# Side-chain edits in a minibinder against a PaaI family thioesterase

Target, a PaaI family thioesterase from Burkholderiaceae: MTTNLVTGSGADDEAWLSELLASIPFLSHLGVELVQCGGGEAVLRLDVQANHLNGCGVAHGGLLMTLLDSAMGLAARNPSPGISPGMATVQMSSQFIQGAAGRLVTNARVVYHSFALIFCEAAVVDDHANLCAQGIAAFKRLSIAPLKPAA

Starting design, a 65-residue minibinder: MSELEKQFLKEVREAAKAGDAKRAYYLIDKYFQEGVDSEVFIEGFQILQKQRLDQRLKESGEENN

Structure prediction before any mutation:
């Protein structure tokens, strides 16, 4: 018997993703769906609409940058169970490969960390398996509690 | 640019040419911890990003061939 059982944590996972997405109003306003987040991964989905387009009728480059940045940030912030330490972006780079339209999926993952840096990679892919954009980023893990001049 | 910074970039370029992204990330992370100048760090990061894109395009072109 094949079942699509969501384990006892399934409702909690869906609520957590909704709560996380709600904490990022910019993504909500763009119509971005948070499909997966956790374990150093994040997956975003977006159906490109008229208000996402540039003057050439494909997704605006700034939208693609937003998808890459948001997915990598979500992946980096959730490699640890418990309270995430603060993070600072050290470097983020994006490359635009071709025009993007239709249903876009952005996959991001943590690809390396060993000292103070967390490296992520991300790609935006359309529903024809075309690579539309990609990015890489380095995040600095701040100390567990940054110096707080006043509690 | 210091000799250490020149060696860092040389090693990152070599790792990138070899397709060894893990080594390139390791080198960049290690030299960040050692206080590498920000311009040198950014250059190393961009060398890696270019290699990653070139590899994806090469694989895509070979499949469409």
């Amino acid at each position: 018997m094949t079942t699509n059982l969501v384990t006892g944590s399934g409702a909690d996972d869906e609520a957590w993703l909704s709560e996380l997405l709600a904490s990022i109003p910019f993504l909500s306003h763009l119509g971005v769906e948070l499909v997966q987040c956790g374990g150093g991964e994040a997956v975003l989905r977006l159906d490109v609409q008229a208000n996402h387009l540039n003057g050439c009728g494909v997704a605006h480059g700034g939208l693609l940058m937003t998808l890459l940045d948001s997915a990598m940030g979500l992946a980096a912030r959730n490699p640890s169970p418990g309270i995430s330490p603060g993070m600072a972006t050290v470097q983020m780079s994006s490359q635009f490969i071709q025009g993007a339209a239709g249903r876009l999926v952005t996959n991001a993952r943590v690809v390396y960390h060993s000292f103070a840096l967390i490296f992520c990679e991300a790609a935006v892919v359309d529903d024809h398996a075309n690579l539309c954009a990609q990015g890489i980023a380095a995040f600095k893990r701040l100390s567990i509690a940054p110096l707080k001049p006043a509690a | 640019m210091s000799e250490l910074e020149k060696q860092f970039l040389k090693e990152v370029r070599e790792a990138a040419k070899a397709g060894d992204a893990k080594r390139a990330y390791y080198l960049i992370d290690k030299y960040f911890q050692e206080g590498v100048d920000s311009e040198v760090f950014i250059e190393g990061f961009q060398i890696l990003q270019k290699q990653r894109l070139d590899q994806r395009l090469k694989e895509s072109g070979e499949e469409n061939n």

The site is a stretch of the target's β-sheet and its adjoining loops. The strands present a nonpolar surface that includes V90, V111, F119 and I136, bordered by the polar Q91, S93, Q95, E121 and Q134. One loop carries S114 to L117, and another carries A129 to L131. Throughout, residues numbered 90 or above belong to the target, and those up to 65 belong to the binder.

The starting design meets this site with two helices. Helix 2 lays Y25, I28, D29 and F32 over target F119 and the nearby loop, while helix 3 crosses the sheet from F41, beside target V90, to R56, beside target L131.

All structures and all effects on binding described here are computed predictions, not laboratory measurements. Each round edits the best design so far and is compared with it.

## Helices 2 and 3 against the sheet and the S114–L117 loop

Round 1 makes I28M/R52L, and predicted affinity is about the same. M28 rests against target F119 as the isoleucine does. L52 gives up the arginine's salt bridge to target E121 and only grazes I136, which suggests that this charge pair is dispensable in the starting design. Neither edit is kept.

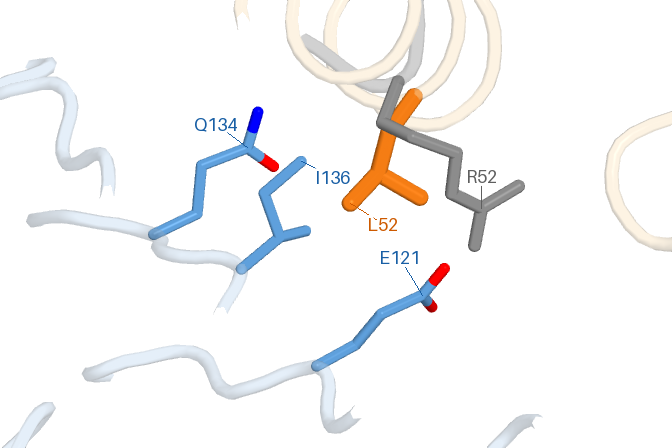
R52L beside target E121, Q134 and I136, with the old side chain in gray, the new one in orange and target residues in blue. Throughout, dashed lines are the polar contacts of just the one model drawn; some don't hold up in repeat predictions, and the text doesn't count them.

In round 2, F32V/K50H leaves predicted affinity essentially unchanged. The smaller V32 still reaches target L117 but not V90, and binder F41 also loses its contact with L117. K50 only brushes target Q95, so little is given up when H50 finds no regular partner. The starting design stays in place.

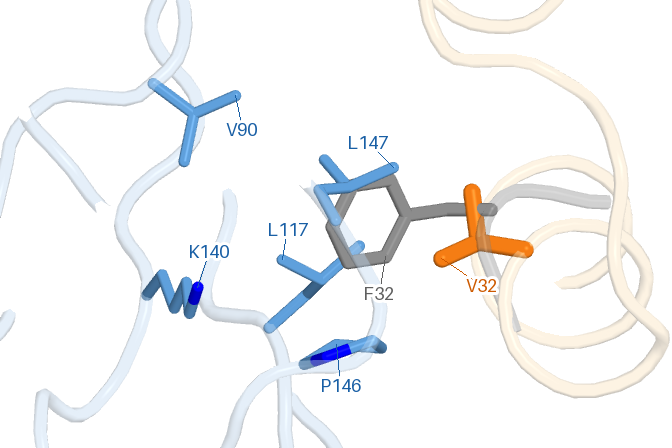
F32V with target V90, L117 and K140.

Round 3 tries K22Q/D29Y, for which predicted affinity is lower. In the starting design, K22 hardly meets target Y112, whereas D29 lies against Y112, F115, L117 and F119 and hydrogen-bonds to the backbone of F115 and L117. A short carboxylate is well suited to accepting bonds from a loop's amide groups, and a bulky tyrosine is a poor mimic. The variant cannot be placed reliably on the target, so this explanation is an inference from the old contacts.

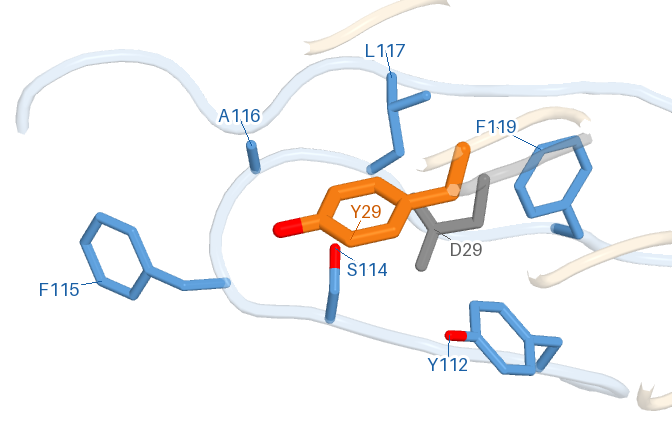
D29Y with target Y112, F119 and the loop from S114 to L117.

With D29Y/Q49L in round 4, predicted affinity is again lower. Besides the aspartate, this pair removes a glutamine that hydrogen-bonds to both the side chain and the backbone of target S93, which a leucine side chain cannot do. The modelled complex is too uncertain to show new contacts. D29Y is the edit shared with the previous round, but a contribution from Q49L cannot be excluded.

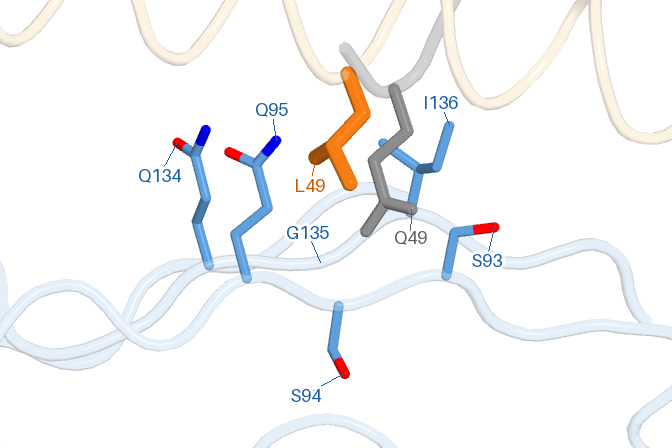
Q49L near target S93, Q95, Q134 and I136.

Round 5 introduces Y25W/Q33Y, and predicted affinity is lower. Y25 sits among target V111, Y112 and F119 and hydrogen-bonds to E121, while Q33 touches A116. Tryptophan lacks the tyrosine hydroxyl, and both replacements need more room. Either could disturb the seating of helix 2, but no dependable arrangement emerges to tell them apart.

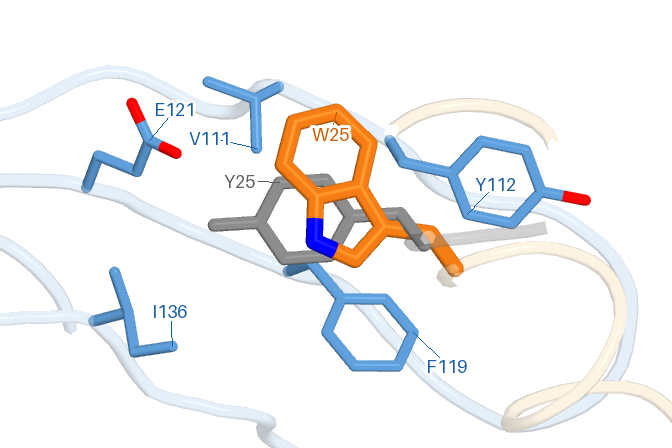
Y25W among target V111, Y112, F119 and E121.

For F45M/R52K, in round 6, predicted affinity is comparable to that of the starting design. M45 keeps the phenylalanine's contacts with target Q91, F119, I136 and A137, losing A138, and K52 preserves the salt bridge to E121. Each edit conserves the character of its position, nonpolar at 45 and positive at 52, which probably explains the tolerance. Neither is carried forward.

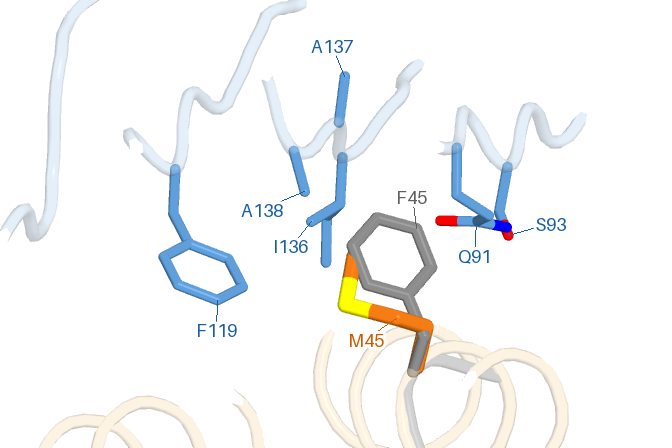
F45M over target Q91, F119, I136, A137 and A138.

Round 7 tests D29F alone, and predicted affinity is lower. The phenyl ring cannot replace the aspartate's hydrogen bonds to the target loop, and the binder's position becomes uncertain. This single edit ties the loss to position 29 and, together with the tyrosine variants, suggests that an aromatic ring fits badly there. The starting design is still the best design so far.

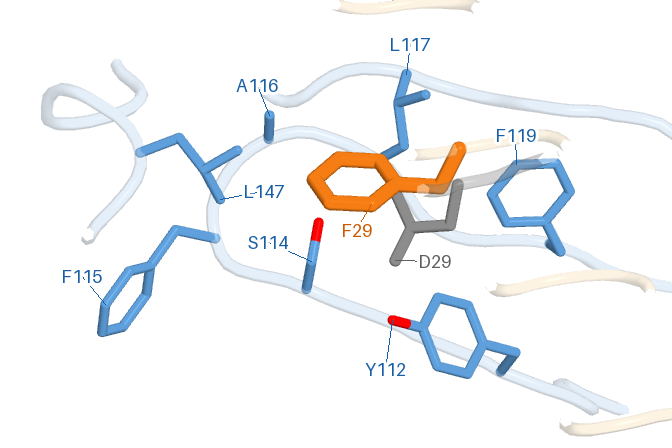
D29F beside target Y112, F115, L117 and F119.

## The central strands, from V90 to Q134

Round 8 combines Q49A/R56Y, and predicted affinity is higher. A49 gives up the hydrogen bonds to target S93 and touches only I136. Y56 trades the arginine's hydrogen bond to Q134 for packing across A123, L131 and Q134, and binder F45 gains contact with M92. A flat ring may cover this partly nonpolar patch better than arginine, and alanine may let the helix settle closer, but the two effects are not separated. Both edits are carried forward.

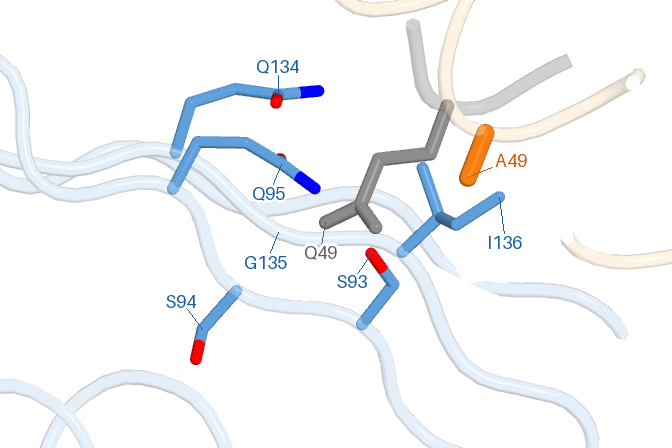
Q49A facing target S93, Q95 and I136.

In round 9, D29V/F45Q gives a much lower predicted affinity. In the best design so far, D29 hydrogen-bonds to target S114 and the backbone of L117, and F45 covers Q91 to S93, F119, I136 and A137. The edits put a nonpolar group where there are hydrogen bonds and a polar amide where there is hydrophobic packing. Either mismatch could be responsible, and the variant has no well-defined position on the target.

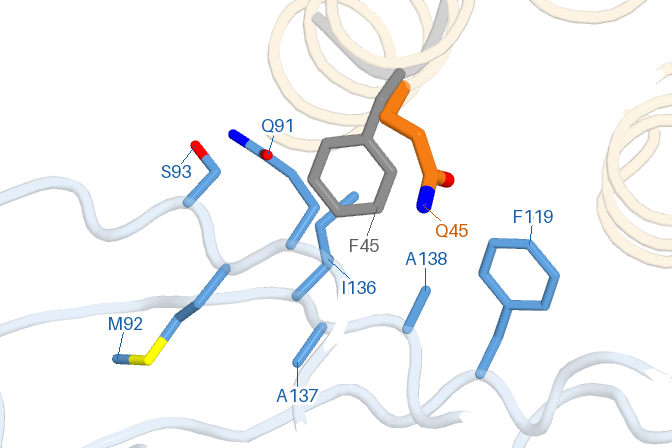
F45Q, with the variant laid onto the earlier design's pose, near target Q91, M92, F119 and I136.

Round 10 makes F45N by itself, and predicted affinity is far lower. No trustworthy complex is obtained, but the old contacts suggest a reason. Asparagine is probably too short and too polar to fill the space over target F119 and I136, and burying an amide without partners is costly. That reading also fits the earlier tolerance of methionine, which is long and nonpolar. F45 stays.

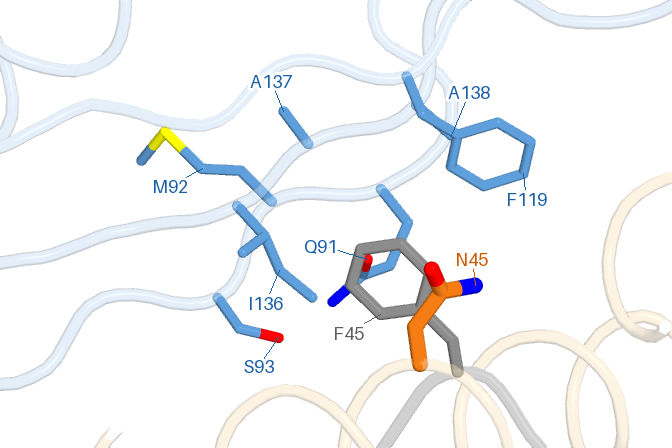
F45N over target Q91, M92, F119, I136 and A138.

With I28V in round 11, predicted affinity is higher. Valine is one carbon shorter than isoleucine and touches the same target residue, F119, so its own contact does not explain the gain. The differences lie around it: binder Y25 reaches I136, F45 reaches A138, L48 moves from I136 to F119, and A49 leaves I136. The smaller side chain may let the two helices repack over the sheet. V28 is retained.

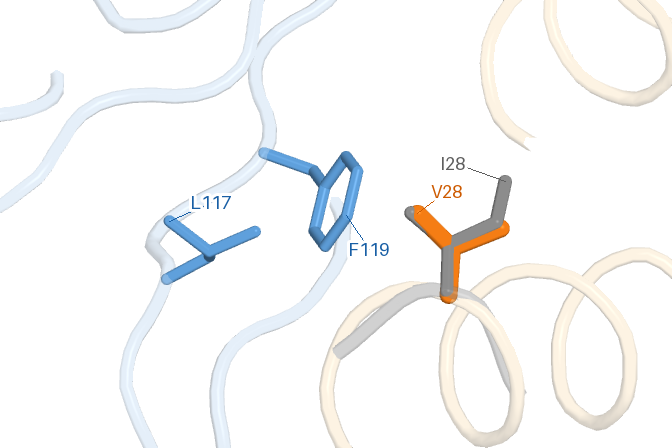
I28V next to target L117 and F119.

Round 12 tries F41L, and predicted affinity is much lower. F41 lies against target V90 and L117, whereas L41 makes no lasting contact with the target. Binder F32 also loses V90, F45 loses A138 and Y25 loses I136, although L48 regains I136. Hydrophobicity alone therefore seems insufficient at 41, where the ring's reach may also brace its neighbors. The edit is dropped.

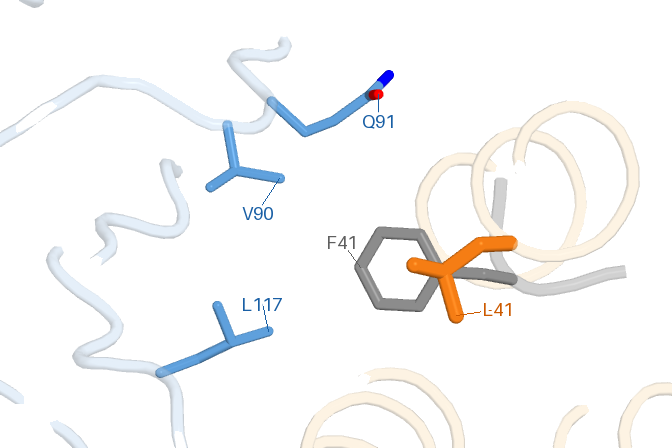
F41L with target V90, Q91 and L117.

## Across the sheet to the A129–L131 loop

Round 13 pairs F32M/E62L, for which predicted affinity is lower. F32 at this stage touches target V90, A116, L117 and K140, and M32 keeps only L117. L62 adds a contact with L131 that the glutamate lacks. Reduced packing at 32 is a possible cause, but valine is tolerated there in the starting background, so the loss cannot be assigned firmly to either edit. Neither is kept.

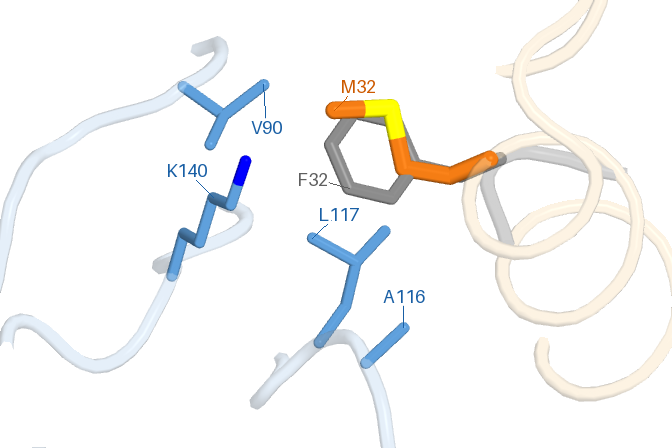
F32M among target V90, A116, L117 and K140.

In round 14, K22L/S60R yields a higher predicted affinity. S60 scarcely reaches target L131, but the longer R60 lies along it and hydrogen-bonds to the backbone of A129. L22 makes less contact with Y112 than the lysine does. Elsewhere, binder Q46 gains a hydrogen bond to S93, L57 replaces Y56 against Q134, and D54 loses a hydrogen bond to Q95. The added reach into the loop is a plausible source of the gain, although S60R is not tested alone. Both edits join the best design so far.

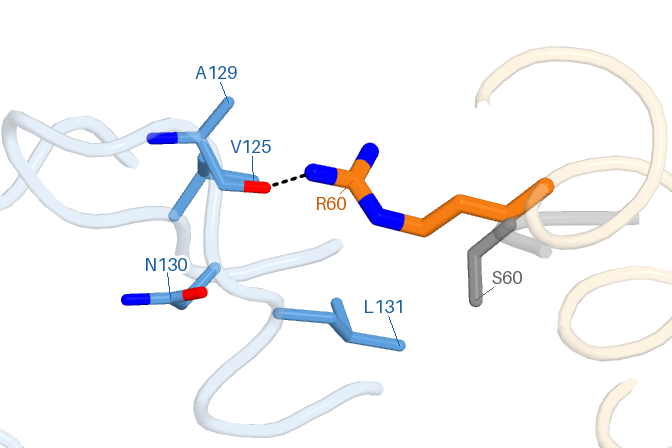
S60R beside target V125, A129, N130 and L131.

Round 15 makes L53Y/R60E, and predicted affinity is far lower. Y53 keeps target Q95 and Q134 and adds I97, but it loses G135, I136 and the leucine's backbone hydrogen bond to Q134. E60 loses the bond to A129 and only skims L131, and the bond from binder Q46 to S93 also disappears. A bulkier residue at 53 may displace the helix, or a carboxylate may suit the surface around L131 poorly. Both edits are discarded.

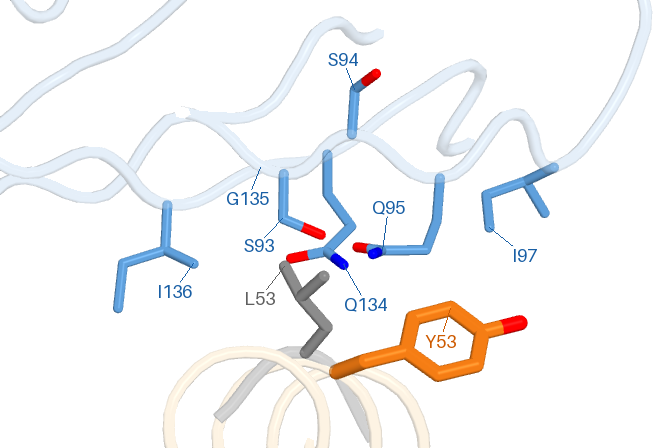
L53Y near target Q95, I97, Q134 and I136.

For Q46I/D54L, in round 16, predicted affinity is much lower. I46 cannot make the glutamine's hydrogen bond to target S93, and L54 loses the aspartate's marginal contact with Q95. Neither new side chain engages the target consistently, so the pair appears to exchange useful polar groups for nonpolar surface with nothing to cover. New contacts from binder D29 to L117 and F32 to K140 do not compensate, and the pair is not kept.

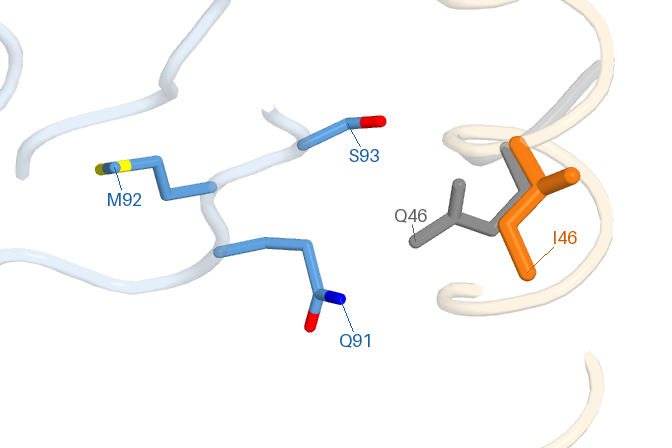
Q46I facing target Q91, M92 and S93.

Round 17 introduces F32Y/I42A, and predicted affinity is higher. Y32 keeps a ring against target V90 and L117 but no longer meets A116, while A42 retains only a trace of the isoleucine's contact with Q91. No new interaction appears, so the contacts do not account for the gain. Both edits are carried forward.

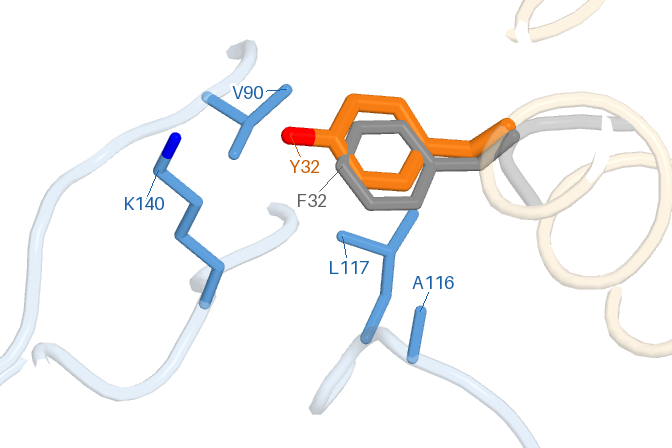
F32Y with target V90, A116, L117 and K140.

In round 18, F45M alone leaves predicted affinity about level. Methionine covers target Q91, F119, I136, A137 and A138, missing only M92. Nearby contacts shift in both directions: binder Y25, Y26 and A49 gain packing, Y32 and L48 lose some, and D29 loses its bond to the L117 backbone. Position 45 thus seems to need nonpolar bulk more than an aromatic ring. The phenylalanine remains.

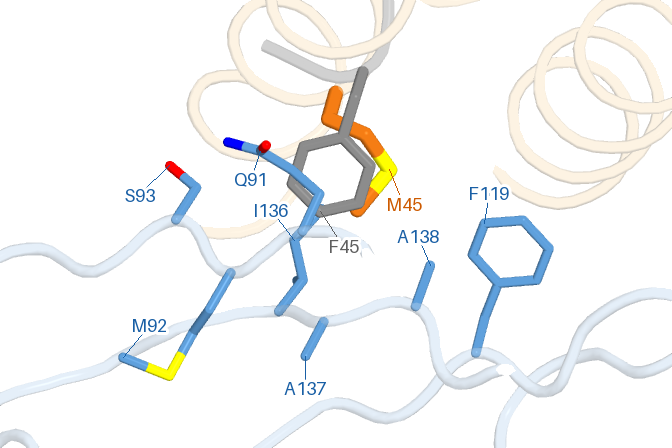
F45M above target Q91, M92, F119, I136 and A138.

Round 19 tests K50N/R60F, with no appreciable change in predicted affinity. Neither residue at 50 has a stable partner on the target. F60 loses the hydrogen bond to A129 but spreads over V125, N130 and L131, so broader packing may stand in for the polar contact. The edits are not adopted.

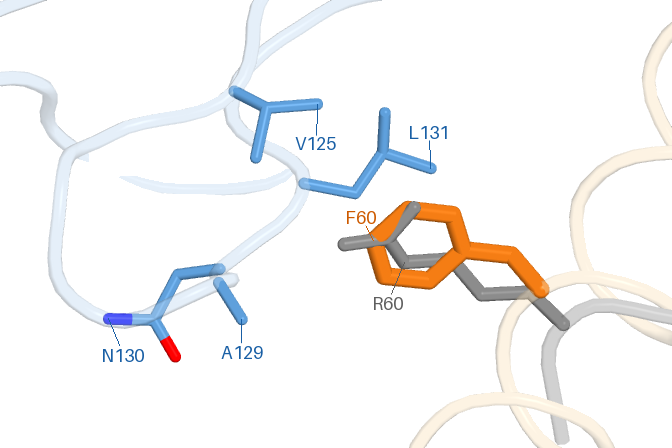
R60F against target V125, A129, N130 and L131.

## The whole interface

The best design overall comes from round 17 and carries K22L/I28V/F32Y/I42A/Q49A/R56Y/S60R. Its predicted affinity is much higher than that of the starting design, and its interface is modelled with confidence.

Final sequence: MSELEKQFLKEVREAAKAGDALRAYYLVDKYYQEGVDSEVFAEGFQILAKQRLDQYLKERGEENN

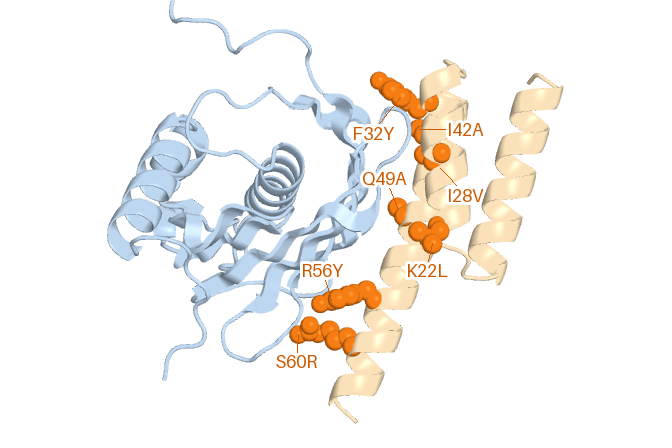
The whole final complex, with the target in pale blue, the binder in pale orange and the side chains that differ from the start as orange spheres.

The predictions favor a binder with a hydrophobic center over target V90, L117, F119 and I136. Binder positions 41 and 45 carry that center: 41 prefers phenylalanine to leucine, and 45 needs a large nonpolar residue, either phenylalanine or methionine. Beside them, valine is preferred to isoleucine at 28, and aspartate at 29 suits the backbone of the loop around target L117.

The evidence at the margins comes from paired edits and is less specific. It favors tyrosines at 25, 32 and 56, alanines at 42 and 49, leucine at 53, and a glutamine at 46 that can bond to target S93. At 60, arginine or phenylalanine is large enough to engage the loop around target L131. The salt bridge from binder R52 to target E121 persists in the final design but appears optional.

The predictions argue most directly against an aromatic ring at 29, a short polar residue at 45 and shrinking 41 to leucine. With less certainty about the individual edits, they also disfavor larger aromatics at 25 and 33, tyrosine at 53 together with glutamate at 60, and nonpolar replacements for the polar pair at 46 and 54.